# Nanobody variants against a Rokubacteria DUF1508 protein

The surface this nanobody covers consists of a helix, a neighbouring strand and their adjoining loops on a DUF1508 domain-containing protein from unclassified Candidatus Rokubacteria. All structures and binding effects described here are computed, not measured.

Target sequence: MGVGSGKPGGTEASMTLHIVEIRGRAMWWTWMIRDSAGVLLEESRTQFRSAEAAELQGRTRIAELKIPG

Starting nanobody: QVQLQESGGGLVQPGGSLRLSCAASGFTIRNHWMYWVRQAPEKGLEWVSTITSGEGTTYYKDSVKGRFTVSRDNAKNTLYLQMNSLKPEDAAQYYCAALIPPGGIIIRYRGQGTQVTVSS

In silico complex, binder last:
Amino acid sequence: MGVGSGKPGGTEASMTLHIVEIRGRAMWWTWMIRDSAGVLLEESRTQFRSAEAAELQGRTRIAELKIPG
Amino acid sequence: QVQLQESGGGLVQPGGSLRLSCAASGFTIRNHWMYWVRQAPEKGLEWVSTITSGEGTTYYKDSVKGRFTVSRDNAKNTLYLQMNSLKPEDAAQYYCAALIPPGGIIIRYRGQGTQVTVSS
Repeated sequence: MGVGSGKPGGTEASMTLHIVEIRGRAMWWTWMIRDSAGVLLEESRTQFRSAEAAELQGRTRIAELKIPG
Repeated sequence: QVQLQESGGGLVQPGGSLRLSCAASGFTIRNHWMYWVRQAPEKGLEWVSTITSGEGTTYYKDSVKGRFTVSRDNAKNTLYLQMNSLKPEDAAQYYCAALIPPGGIIIRYRGQGTQVTVSS
């Protein structure tokens, strides 16, 4: 139990970002964020018209996600 | 080893200004996308601003556009957030973050934060 600040100010977290192409009458992209064990943390609530737009939002979400530990 | 250290927070009146700094070590800030996020007590963590690698394209949350400016000084390896026309709604702990992207795994680094308090 002891809790020192073993690390000077800050945290790090490992995640993967997955850009998913959805094919149908048109193409759309979504994103998913998983932790290092592969567990789904979050997925996009909207579809995007390009993979680049999905990646931009997905990376923004990674920057602001609250991850315990 | 990657570390980020925020500073420059404080108490200001509504309409005031503050400049936050984020000193980075262990990586070259110019080569990475950098982020400002904030957290107020009754709210979750909230994205504020992004600057991309290189010359850097900047992006802002709608509520701060025109008031906040993100920039960096490559010689000092330091990211900045200039905050003008501060409102009580901007009061929060502010953090800088880096996403260090190789192909599959992204490691997010985030500092301990600096407190911004806005009160009349």

Numbering is sequential along each chain and follows no antibody scheme. The helical face spans target Leu56 to Glu64, while the binder's CDR3 region pairs backbone to backbone with the strand at target Thr11, Ala13 and Met15. Every substitution is made in the binder, on the best design so far, called the parent sequence.

## 1. Tyr109 to Asn

Tyr109, in CDR3, rests against target Glu12. When Asn is introduced here, predicted binding declines. The variant has no reliable pose, but the small amide plausibly offers less packing surface than the ring.

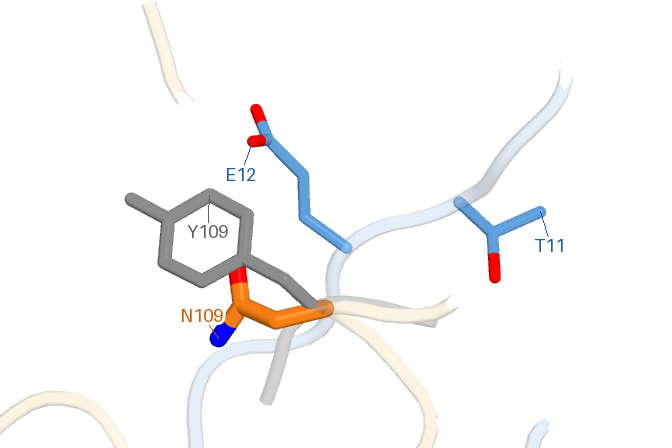
Tyr109 to Asn is overlaid on the parent pose near target Thr11 and Glu12, with the old side chain gray, the new one orange and target residues blue. Each close-up shows one of several predicted models, with close polar atoms joined by dashes; a bond that most other predictions lack is treated as absent in the text.

## 2. Ile107 to Tyr

Ile107, in CDR3, only grazes target Glu12, Ala13 and Ser14. When Tyr replaces it, modelled binding is left essentially unchanged. The ring lies against target Ser14, apparently to little benefit, and the parent sequence keeps Ile.

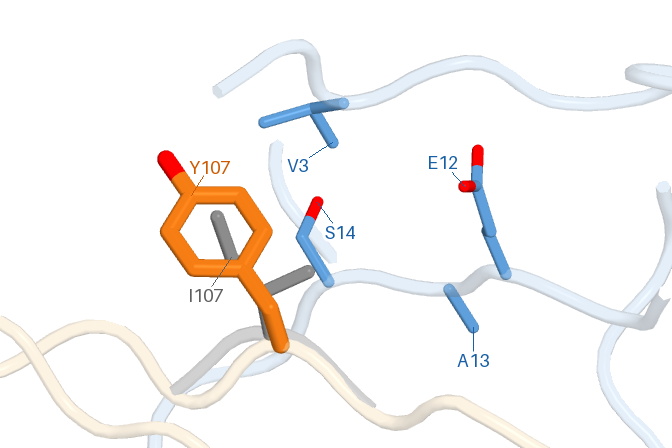
Ile107 to Tyr is shown with target Glu12, Ala13 and Ser14.

## 3. Trp33 to Leu and Tyr35 to Arg

In CDR1, Trp33 contacts target Leu56 and Arg59, and Tyr35 contacts target Arg59 and Ala63. With the parent sequence as the baseline, the pair lowers predicted affinity. No dependable pose emerges. Lost aromatic surface or repulsion from target Arg59 could be responsible, and the two substitutions cannot be separated.

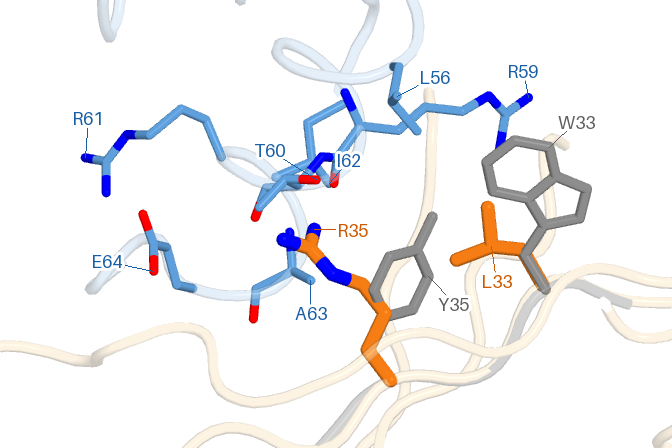
Trp33 to Leu and Tyr35 to Arg are overlaid on the parent pose near target Leu56, Arg59 and Ala63.

## 4. Leu99 to Phe

Leu99, in CDR3, sits against target Arg59 and Ile62. With Phe, the binder is expected to grip the target worse. Its placement is uncertain, but the rigid ring may be too bulky for this spot on the helix.

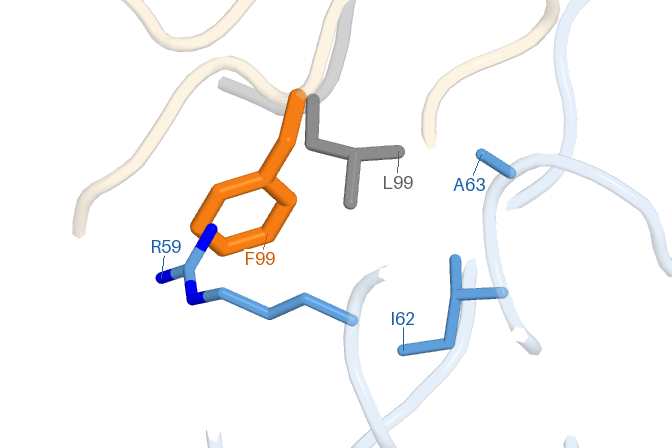
Leu99 to Phe is overlaid on the parent pose near target Arg59, Ile62 and Ala63.

## 5. Pro101 to Glu

Pro101, in CDR3, makes only glancing contact with target Arg59. In the prediction, the Glu variant binds far more strongly than the parent sequence. Glu101 forms a salt bridge with that arginine, and pairing a charge already flanked by the binder's Trp33, Tyr35 and Leu99 probably explains the gain. The substitution is carried forward.

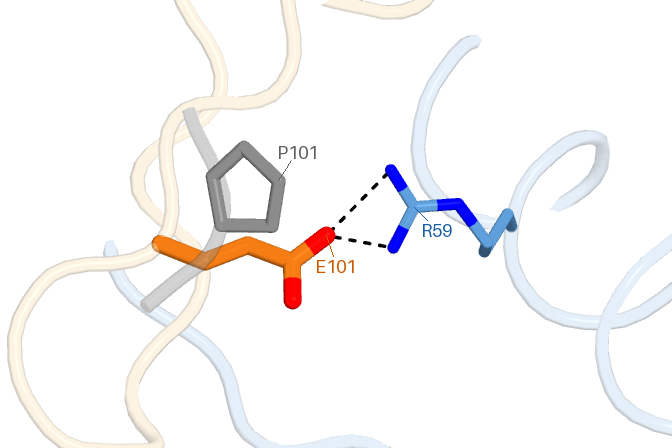
Pro101 to Glu is shown with target Arg59.

## 6. Ile107 to Tyr with Glu101 present

In the new parent sequence, Ile107 leans on target Glu12. When Tyr is introduced into this background, predicted binding declines sharply, and no reliable pose is found. The same substitution is neutral in round 2, so its effect may depend on how the rest of CDR3 sits.

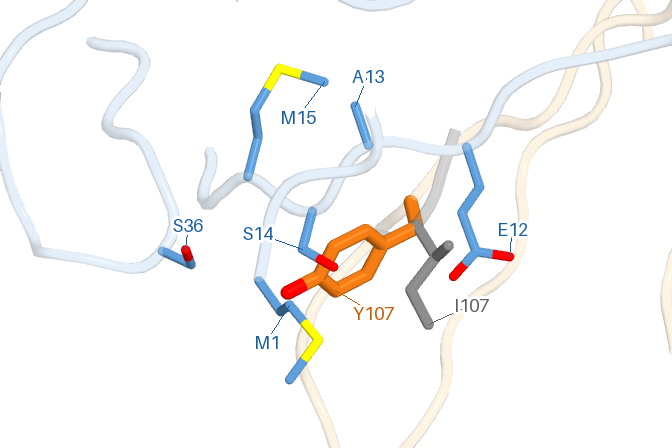
Ile107 to Tyr is overlaid on the parent pose near target Glu12 through Met15.

## 7. Tyr59 to Phe

The binder's Tyr59, in CDR2, touches target Leu56. When Phe takes its place, computed binding is essentially unchanged. The contact persists, suggesting that it relies on the ring and not the hydroxyl. The parent sequence retains Tyr.

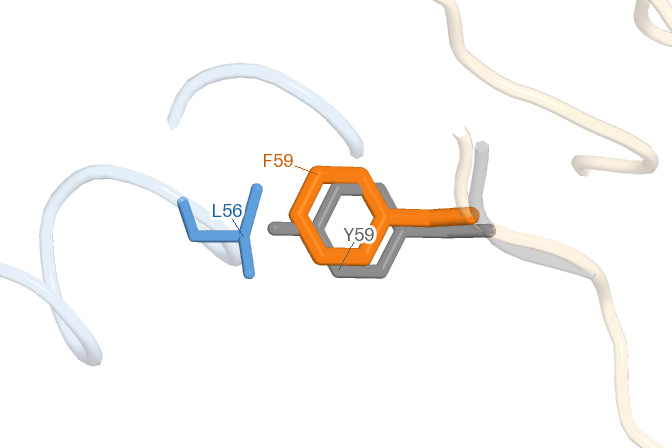
Binder Tyr59 to Phe is shown with target Leu56.

## 8. Pro102 to Arg

Pro102, in CDR3, has no persistent contact with the target. Relative to the parent sequence, Arg raises predicted affinity and is carried forward. Arg102 makes no lasting contact either, although binder Ile105 now meets target Ser14. The benefit may be indirect, perhaps through a loop freed from proline's backbone constraint.

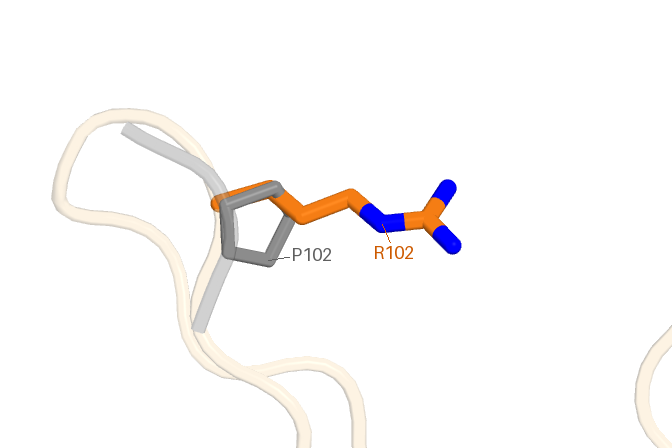
Pro102 to Arg is shown with no target residue close enough to draw.

## 9. Trp33 to Glu

Trp33 covers target Leu56 and Arg59. With Glu, the binder is predicted to grip the target far worse, and it cannot be placed with confidence. Although an acid could in principle pair with the arginine, this position seems to need a broad surface against the leucine and the arginine's aliphatic stem.

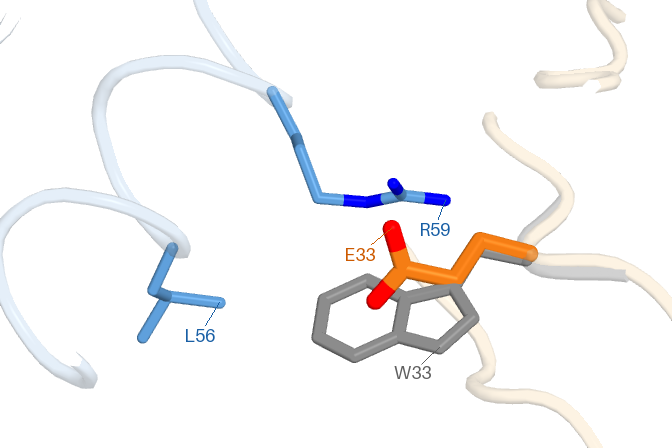
Trp33 to Glu is overlaid on the parent pose near target Leu56 and Arg59.

## 10. Tyr35 to Ile and Ile105 to Phe

Tyr35 lies against target Arg59 and Ala63, and Ile105 in CDR3 against target Ser14. The double variant is modelled to bind much less strongly than the parent sequence. Its pose is unresolved, and the cost could come from removing a ring at the helix, adding one near the strand, or both.

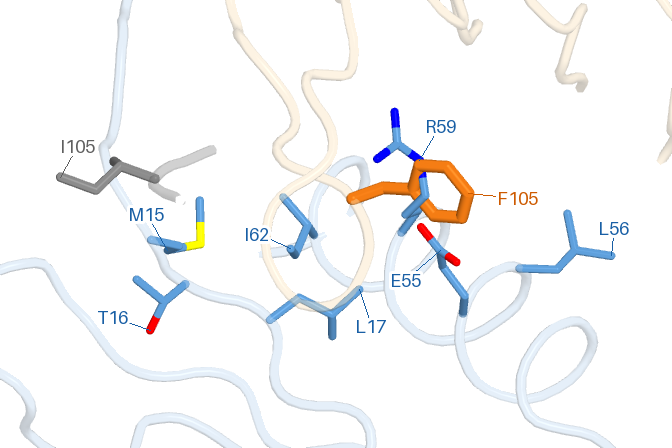
Ile105 to Phe is overlaid on the parent pose near target Met15, Leu17, Arg59 and Ile62.

## 11. Arg108 to Ser and Tyr109 to Phe

Arg108, in CDR3, pairs its backbone with target Ala13, packs against target Met15, Ile62 and Ala63, and hydrogen-bonds to the backbone of target Ile62 and Leu65. Tyr109 contacts target Glu12. When both substitutions are introduced, predicted binding declines steeply.

Ser108 keeps only the backbone pairing, Phe109 still meets target Glu12, and binder Gln39 gains a hydrogen bond to target Lys66. Losing the arginine's reach from strand to helix is the likelier cause, though this round does not isolate it.

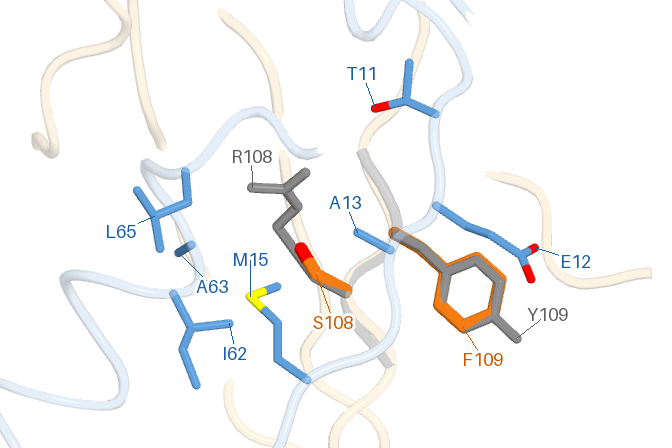
Arg108 to Ser and Tyr109 to Phe are shown with target Glu12, Ala13, Met15, Ile62 and Leu65.

## 12. Glu101 to Asp and Ile107 to Tyr

Glu101 holds the salt bridge to target Arg59, and Ile107 touches target Glu12. When Asp and Tyr enter together, predicted binding is improved, and both are carried forward. The shorter acid preserves the salt bridge, while Tyr107 settles against target Ser14.

Neither can be credited alone. Since Tyr107 is neutral in round 2 and very costly in round 6, Asp101, the inherited Arg102 or both may help the loop accommodate it.

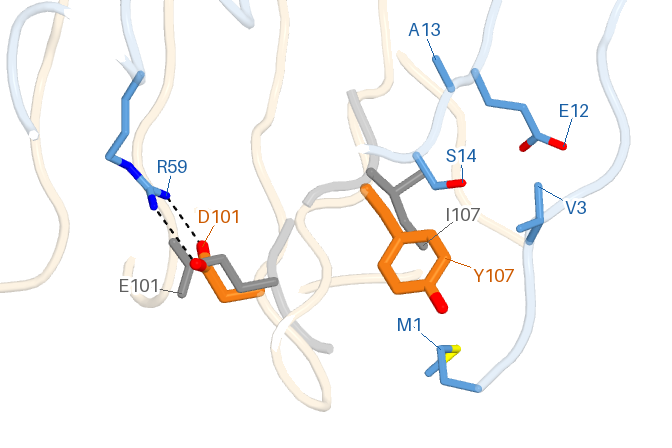
Glu101 to Asp and Ile107 to Tyr are shown with target Glu12, Ser14 and Arg59.

## 13. Tyr109 to His

Tyr109 still rests on target Glu12. Compared with the parent sequence, His keeps computed affinity at baseline and is not adopted. The imidazole maintains the contact. Together with the loss for Asn, this suggests that a flat ring matters more than its exact identity.

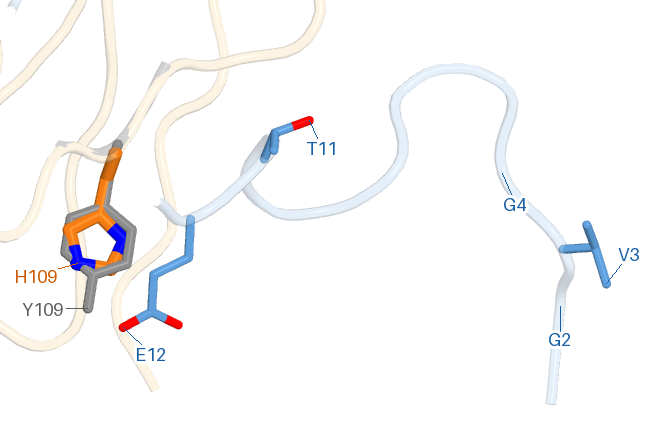
Tyr109 to His is shown with target Val3, Thr11 and Glu12.

## 14. Arg102 to Val

Arg102 has no stable partner on the target. With Val, the binder is expected to grip about as well, and Arg stays. Val102 touches target Met1, while binder Ile105 loses its contact with target Ser14. Positive charge thus appears unnecessary, consistent with the gain in round 8 coming from the removal of proline.

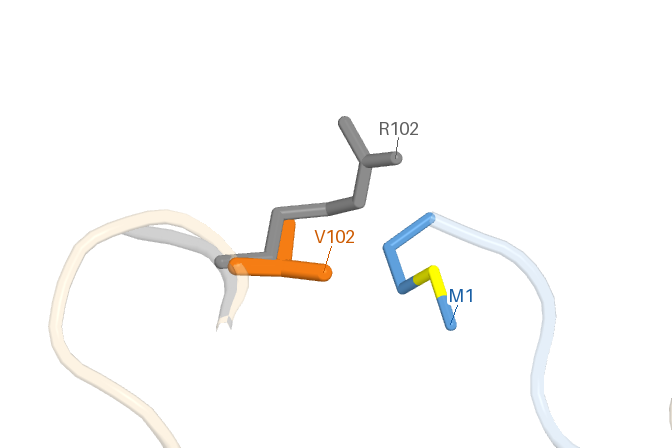
Arg102 to Val is shown with target Met1.

## 15. Ile106 to Gln

Ile106, in CDR3, pairs its backbone with target Met15 and sets its side chain against target Ile62. The Gln variant is predicted to bind far less strongly than the parent sequence. No trustworthy pose results, but a polar amide probably suits this hydrophobic spot between strand and helix poorly.

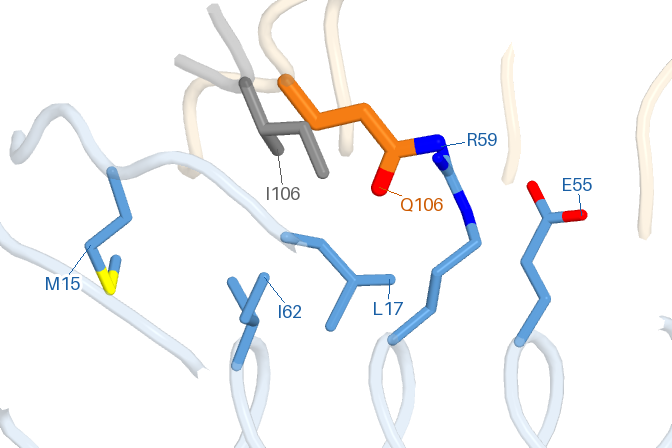
Ile106 to Gln is overlaid on the parent pose near target Met15, Leu17 and Ile62.

## 16. Tyr35 to Asn

Tyr35 packs against target Arg59 and Ala63. When Asn is introduced, modelled binding declines sharply, leaving no reliable pose. The short amide probably cannot replace the ring against the helix, a reading compatible with both double variants that remove this tyrosine.

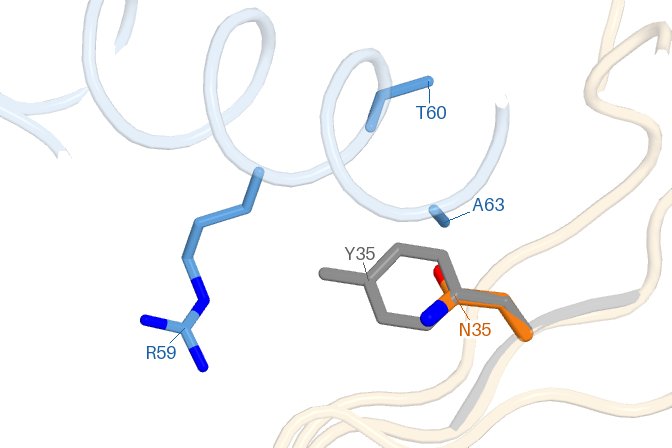
Tyr35 to Asn is overlaid on the parent pose near target Arg59, Thr60 and Ala63.

## The resulting design and what the predictions favor

The best design overall is that of round 12, which differs from the start by Pro101 to Asp, Pro102 to Arg and Ile107 to Tyr. It is predicted to bind far better than the starting nanobody, with moderate confidence in the modelled interface.

Final nanobody: QVQLQESGGGLVQPGGSLRLSCAASGFTIRNHWMYWVRQAPEKGLEWVSTITSGEGTTYYKDSVKGRFTVSRDNAKNTLYLQMNSLKPEDAAQYYCAALIDRGGIIYRYRGQGTQVTVSS

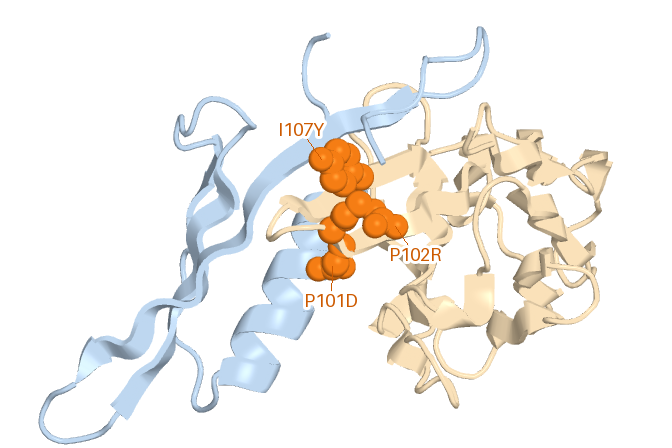
The final complex is shown with the target pale blue, the binder pale orange and the side chains that differ from the start as orange spheres.

Along the target helix, the predictions favor large aromatic residues at binder positions 33 and 35, Leu over Phe at 99, and an acid at 101 to pair with target Arg59. Either Tyr or Phe serves at binder position 59. Framework residues Val37, Gln39, Leu45 and Trp47 also contact the helix or the loop after it, but are not varied.

Along the target strand, the models pair the binder's backbone at positions 106, 108 and 110. They favor hydrophobic Ile at 106, a ring such as Tyr or His at 109, and probably Arg at 108, which reaches across to the helix. Binder position 102 accepts Arg or Val, while the value of Tyr107 depends on the surrounding loop.

The predictions argue against proline at binder positions 101 and 102, extra bulk at 99, a polar side chain at 106, and small polar or charged replacements for the rings at 33, 35 and 109.